# Nanobody variants against a Streptomyces DUF1843 protein

The target was a DUF1843 domain-containing protein from Streptomyces, possibly just one domain of it: MSVDTSAAHQPLYDPAIDGDAYVPPLDTAIRLARKALTDKATANIHDHTEMLKAAVTLELHLRALVAAFDKEASR

The starting binder was a 117-residue nanobody: EVQLVESGGGLVQPGGSLTLSCAASGFTVRRIVMAWYRQAPGKKRELVAFIKRSGNTFYMDSVKGRFTISRDNAKNSVYLQMNSLRAEDTAVYYCAAWKYLDGDDSWGQGTLVTVSS

The site had a helical face, where target L32, L52, V56, L60 and A64 offered nonpolar surface among K35, K53 and H61. It also took in a more polar stretch, running from target loop residues Q10, L12 and D14 through helical I17 and D18 to Y22.

Numbering is sequential along each chain, with no antibody scheme applied, and every edit was made in the binder. All structures, and all gains, losses and ties, are computational estimates rather than measurements.

## Design 1: F58G/D102R/D105P

In the F58G/D102R/D105P variant, predicted recognition of the target was far poorer than in the starting design. Binder F58 in CDR2 had rested against target Q10 and L12, while in CDR3, D102 had grazed target K35 and D105 had formed a salt bridge with target K53. The variant could not be placed reliably. Losing the ring or the ion pair could have been costly, but the effects could not be separated.

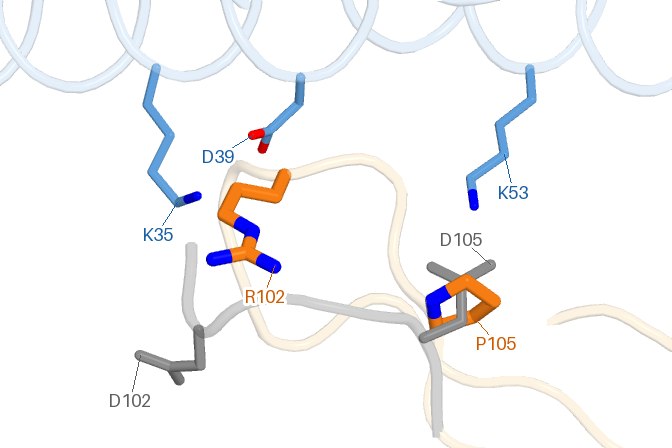
D102R and D105P are laid onto the earlier pose, with old side chains gray, new ones orange, and target K35, D39 and K53 blue. In every panel, a dashed line is a polar contact in that particular model; the text goes by what most predictions agree on, which may be fewer bonds.

## Design 2: Y100F

With Y100F, the binder's modelled hold on the target was about the same, and the start remained the current lead. In CDR3, Y100 had lain against target T57 and H61, hydrogen bonding to H61 and, through its own backbone, to target K35. Phenylalanine kept only the T57 contact, which suggested that those hydrogen bonds added little overall.

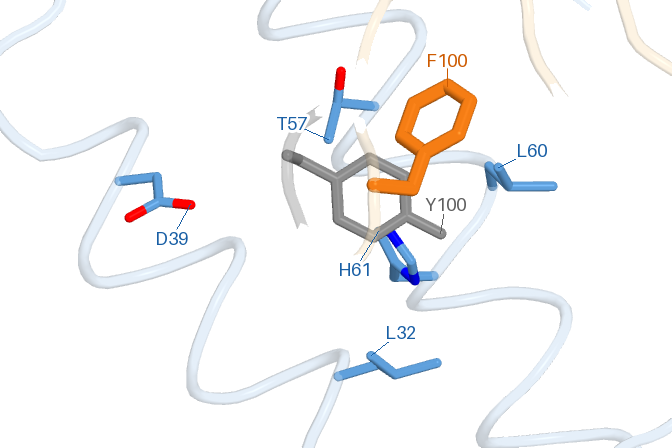
Y100F is shown with target L32, D39, T57, L60 and H61.

## Design 3: N56Q/Y100R/D105E

For N56Q/Y100R/D105E, the computed call was far worse. Binder N56 had touched target I17 and hydrogen bonded to D18, binder Y100 had met target T57 and H61, and binder D105 had paired with target K53. No dependable pose emerged. Lengthening the polar side chains might have spoiled their geometry, and arginine brought positive charge near target K35, but no single cause was isolated.

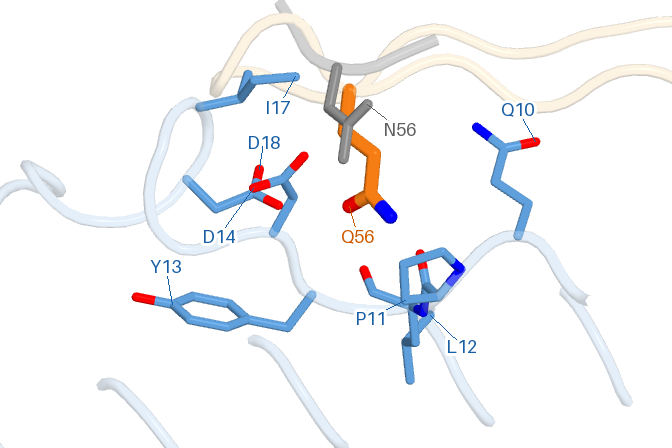
N56Q is overlaid on the earlier pose near target Q10, L12, D14, I17 and D18.

## Design 4: F58N

In the F58N variant, recognition was predicted to be far poorer than in the current lead. The phenylalanine had covered target Q10 and L12, and with asparagine the binder found no convincing placement. This lone edit showed that position 58 mattered, probably because a small polar amide was a poor replacement for nonpolar surface beside the target loop.

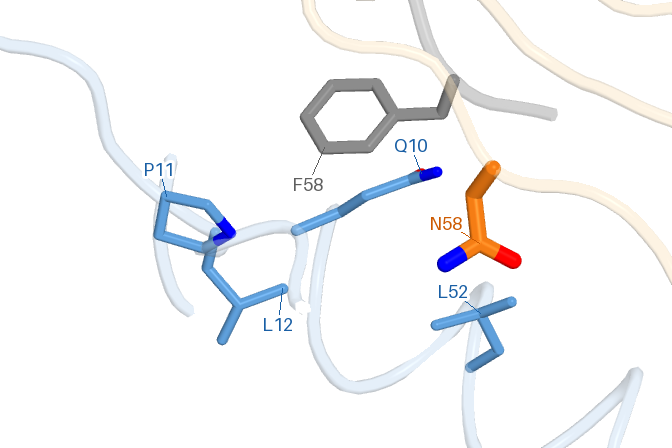
F58N is shown beside target Q10, P11, L12 and L52.

## Design 5: W98Y/G103W

With W98Y/G103W, the predicted hold loosened greatly. Binder W98 had lain across target K53 and V56, whereas G103, also in CDR3, had no lasting partner. The new complex was too uncertain to read. Tyrosine may have covered the helix less well, or tryptophan may have crowded a loop position that previously had no side chain.

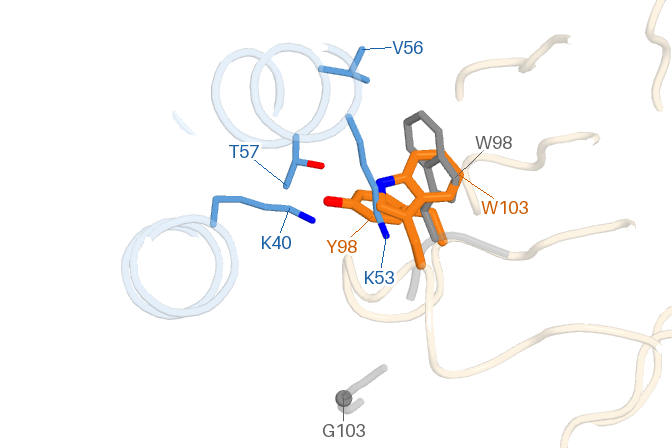
W98Y and G103W are superposed on the earlier pose with target K40, K53, V56 and T57.

## Design 6: S54D/N56S/Y100F

The prediction for S54D/N56S/Y100F was far worse. Binder S54 and N56 had both hydrogen bonded to target D18, and the variant gave no trustworthy pose. Since Y100F alone had been neutral, suspicion fell on the CDR2 pair: aspartate would face another acid, and serine might not reach as far as asparagine.

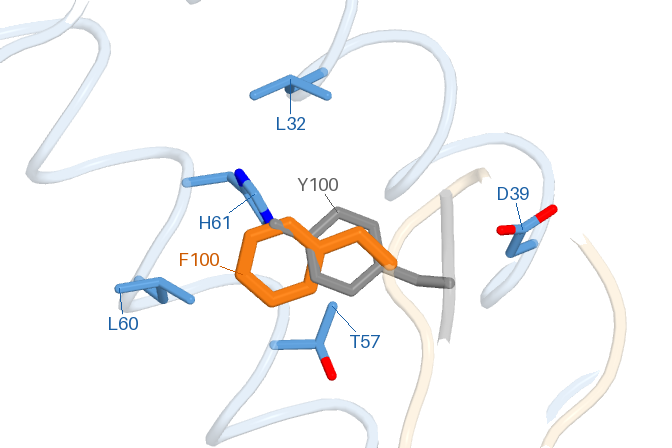
Y100F is laid onto the earlier pose among target L32, D39, T57, L60 and H61.

## Design 7: R31I/R53P

In the R31I/R53P variant, predicted recognition improved, and it became the current lead. Binder position 31 in CDR1 made no persistent contact before or after. In CDR2, proline sat against target L60 as arginine had, while binder Y100 lost its packing against target H61.

These contacts did not explain the gain. Proline may have stiffened CDR2, or shedding positive charge may have helped, but neither edit was tested alone.

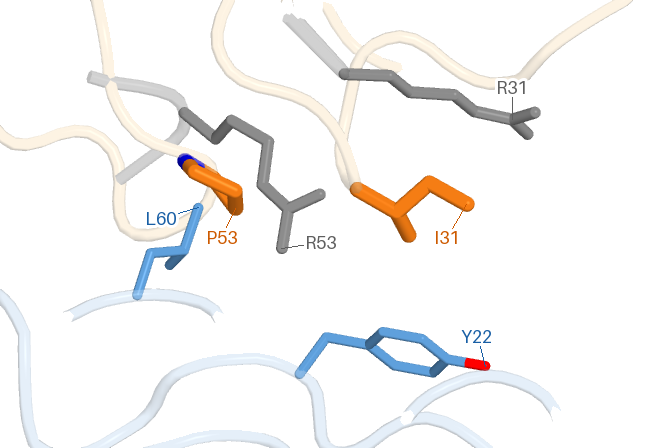
R53P and R31I are shown with target Y22 and L60.

## Design 8: F50Y/G103F

With F50Y/G103F, the modelled hold was much looser than in the new lead. Binder position 50 still met target V56, but the backbone hydrogen bond that binder G103 made to target K35 in the current lead disappeared. Binder F58 moved from target Q10 to L52, and binder M60 let go of that leucine. Either a hydroxyl on a nonpolar patch or a disturbed CDR3 backbone could have been responsible.

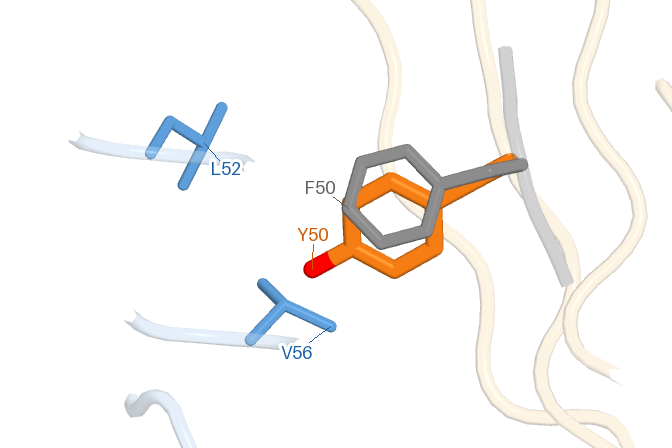
F50Y is shown against target L52 and V56.

## Design 9: S54D/N56S/Y100F

For S54D/N56S/Y100F, now on the R31I/R53P background, the computed call was worse. The pose shifted, and binder F100 settled against target L60, H61 and A64. Binder D54 and S56 no longer bonded to target D18, binder K52 lost its salt bridge to D18 and its bond to the target L12 backbone, and binder T57 released target Q10. The added packing apparently could not make up for the lost polar network.

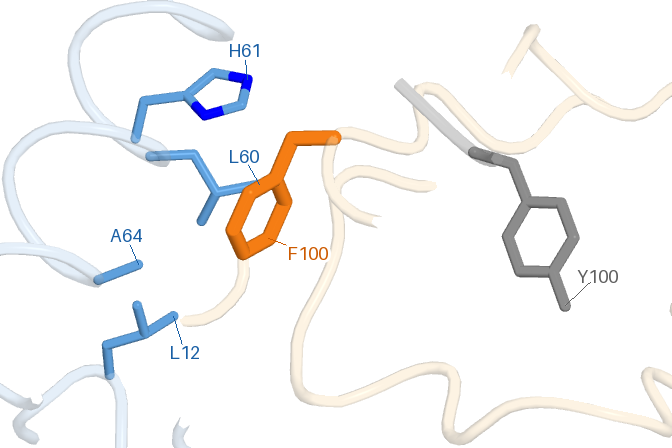
Y100F is shown with target L12, L60, H61 and A64, the old binder laid onto the new pose.

## Design 10: F50M

In the F50M variant, expected recognition was poorer than in the current lead. Methionine reached both target L52 and V56, where the lead's phenylalanine met only V56, so lost contact was not the explanation. A rigid ring may simply have suited this patch better than a flexible chain.

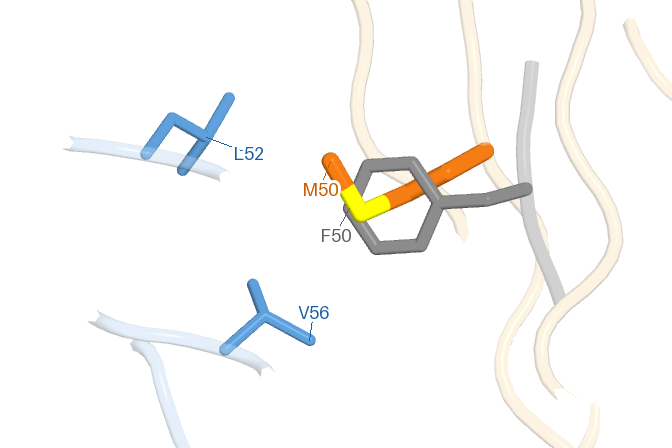
F50M is shown next to target L52 and V56.

## Design 11: F58D/G103Y/D104S

With F58D/G103Y/D104S, the computed hold weakened sharply. Binder F58 had leaned on target Q10, while binder G103 had bonded to target K35 and binder D104 had brushed it. The variant's position was unresolved. A charged residue at 58 faring badly was consistent with F58N, although the CDR3 edits could also have contributed.

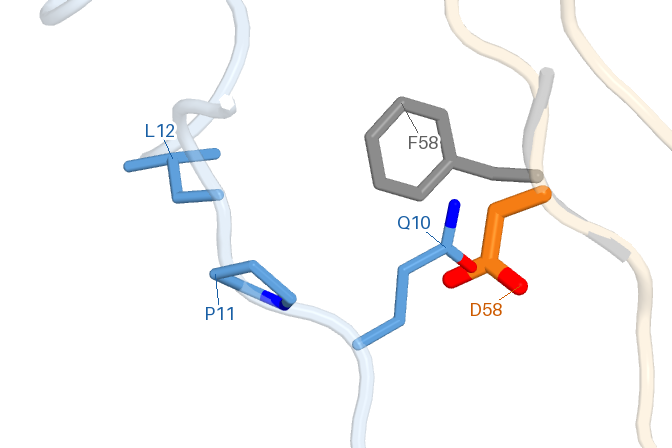
F58D is overlaid on the earlier pose beside target Q10, P11 and L12.

## Design 12: K52V/P53W/N56F

K52V/P53W/N56F was predicted to be far worse. Binder K52 and N56 had both engaged target D18, and binder P53 had rested on target L60. No credible complex was obtained. Valine and phenylalanine side chains cannot hydrogen bond to a carboxylate, so D18 probably lost partners, and tryptophan added bulk that may not have fitted.

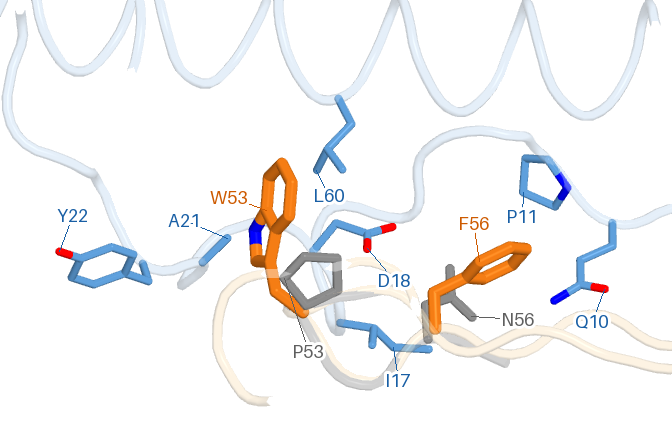
N56F and P53W are superposed on the earlier pose near target Q10, I17, D18, Y22 and L60.

## Design 13: N56E

In the N56E variant, modelled recognition was far poorer than in the current lead. Glutamate still touched target I17, but it lost the hydrogen bond to target D18 and placed a negative charge near both D14 and D18. Binder P53 also left target L60. New packing of binder S54 on target I17 and binder Y100 on target H61 did not compensate. Exchanging a hydrogen bond for repulsion was the likeliest cause.

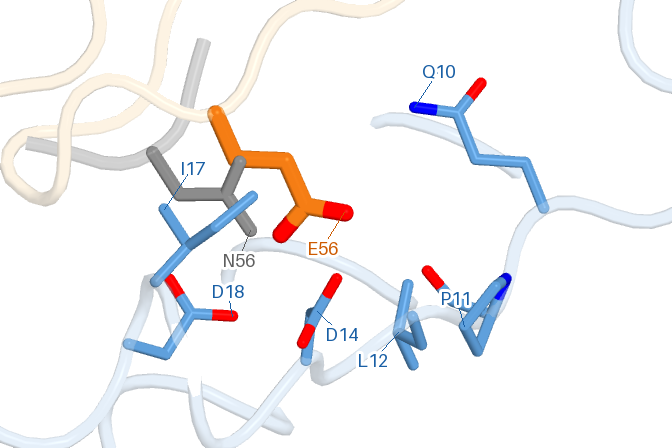
N56E is shown among target Q10, L12, D14, I17 and D18.

## Design 14: K52M/L101W/D102S

With K52M/L101W/D102S, the predicted hold loosened greatly. Methionine lay against target L12 but could reproduce neither the lysine's bond to that backbone nor its salt bridge with target D18. The pose shifted, taking binder S54 off D18 and binder P53 off target L60.

In CDR3, W101 and Y100 both picked up target Y22, and S102 skimmed target L32. As in design 9, new CDR3 contacts seemed unable to offset damage around D18, though K52M was not isolated.

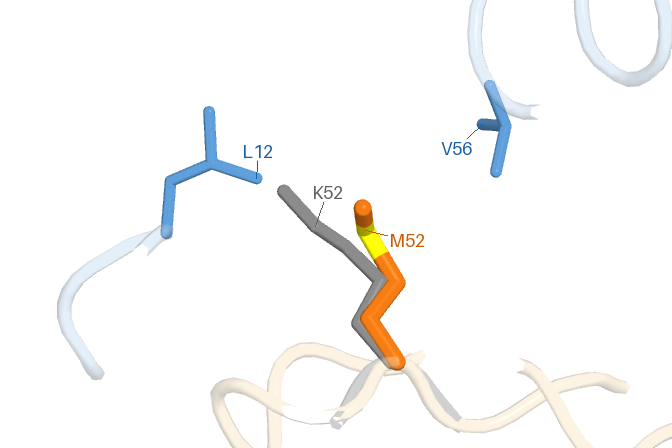
K52M is shown with target L12 and V56, the old binder laid onto the new pose.

## Design 15: Y100F

For Y100F on the current lead, the computed call was no real difference, and tyrosine was kept. Here binder Y100 had only grazed target K35, whereas phenylalanine lay against target T57 and H61. As in design 2, the contacts changed with little consequence, so the hydroxyl again looked dispensable.

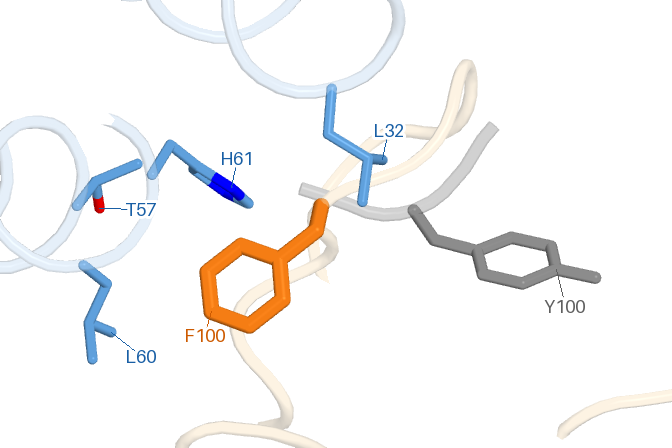
Y100F is shown with target L32, T57, L60 and H61.

## Design 16: V29F/F58V/G103L

In the V29F/F58V/G103L variant, predicted recognition improved over the current lead, and all three edits were carried forward. Binder F29 and L103 had no stable target contact, and V58 only brushed target Q10. The pose shifted so that binder Y100 met target L60 and H61 and binder L101 met target Y22. The backbone bond from position 103 to target K35 was lost, as was binder P53's contact with L60.

The gain may have come from this reseating of CDR3, with no single edit identifiable as its source. Valine was tolerated at 58 in this combination, suggesting that nonpolar character mattered more there than a ring.

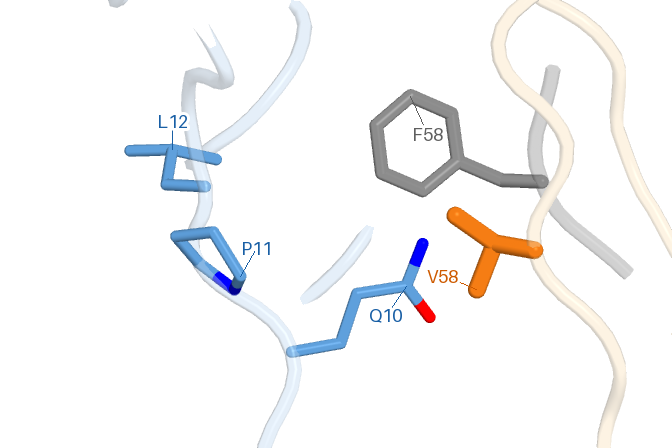
F58V is shown beside target Q10, P11 and L12.

## Design 17: I32S

With I32S, the modelled hold tightened greatly, making this the current lead. Neither side chain at this CDR1 position had a steady target partner. Elsewhere, binder Y100 gained packing against target Y22 and L32 and a hydrogen bond from its backbone to target H61. Binder K99 lost both an unfavorable approach to target K35 and a salt bridge with target D39, and binder K44 lost its bridge to target D47.

The effect appeared indirect: a smaller residue at 32 may have given CDR3 room to settle against the target.

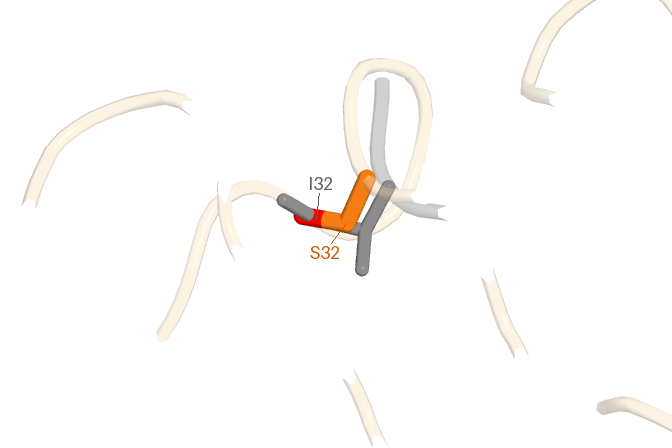
I32S is shown with no target residue close enough to be drawn.

## Design 18: K52R/S54N

The prediction for K52R/S54N was far worse, and neither edit was kept. Arginine formed salt bridges with target D18 and E59 but lost the lysine's bond to the target L12 backbone. Asparagine bonded to the backbone of target D20 instead of to D18, and binder Y100 lost its backbone bond to target H61. Keeping the charge was not enough, perhaps because the larger side chains did not fit the original network.

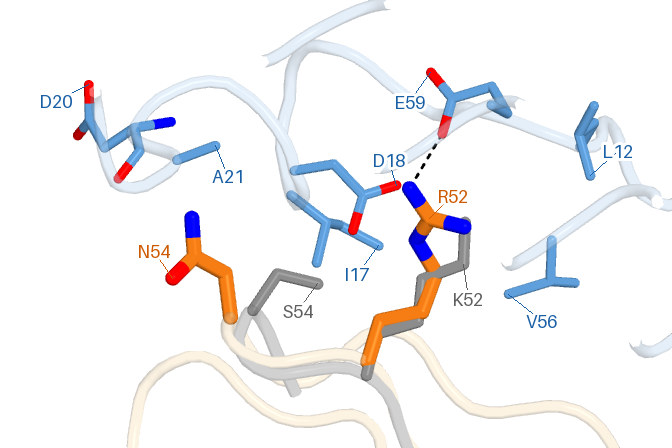
K52R and S54N are shown with target L12, I17, D18, D20 and E59.

## The final design and what the target wants

The best was design 17, which carried V29F/R31I/I32S/R53P/F58V/G103L and was predicted to bind far better than the start: EVQLVESGGGLVQPGGSLTLSCAASGFTFRISVMAWYRQAPGKKRELVAFIKPSGNTVYMDSVKGRFTISRDNAKNSVYLQMNSLRAEDTAVYYCAAWKYLDLDDSWGQGTLVTVSS

Its interface was modelled with confidence. In that final model, binder I31 lay against target Y22 and binder L103 against target K35, A36 and H61, although neither had shown a steady contact when introduced.

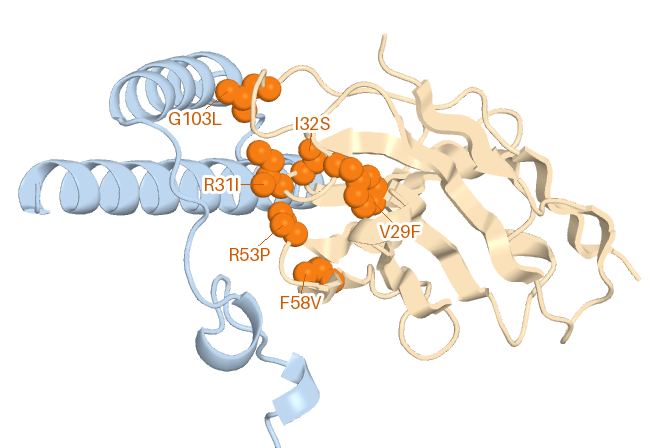
The whole final complex is shown with the target pale blue, the binder pale orange, and side chains that differ from the start as orange spheres.

The predictions favored a precise polar arrangement around target D18: lysine at binder 52, also reaching the target L12 backbone, with neutral hydrogen-bonding serine at 54 and asparagine at 56. The backbone of binder T57 extended this to target Q10.

On the helical face they favored phenylalanine at binder 50 over target L52 and V56, supported by framework L47 and M60. Binder W98 and D105 supplied packing and charge pairing at target K53, though neither was varied alone. An aromatic ring suited binder 100, and a nonpolar side chain suited 58. Small serine at 32 gave the clearest single-edit gain, while F29, I31, P53, V58 and L103 were favored only in combinations.

The predictions argued against an acid facing target D14 and D18, a polar residue at binder 58 and methionine at 50. Less certainly, because other edits came with them, they also disfavored replacing binder K52 or S54 and putting an aromatic residue at 103.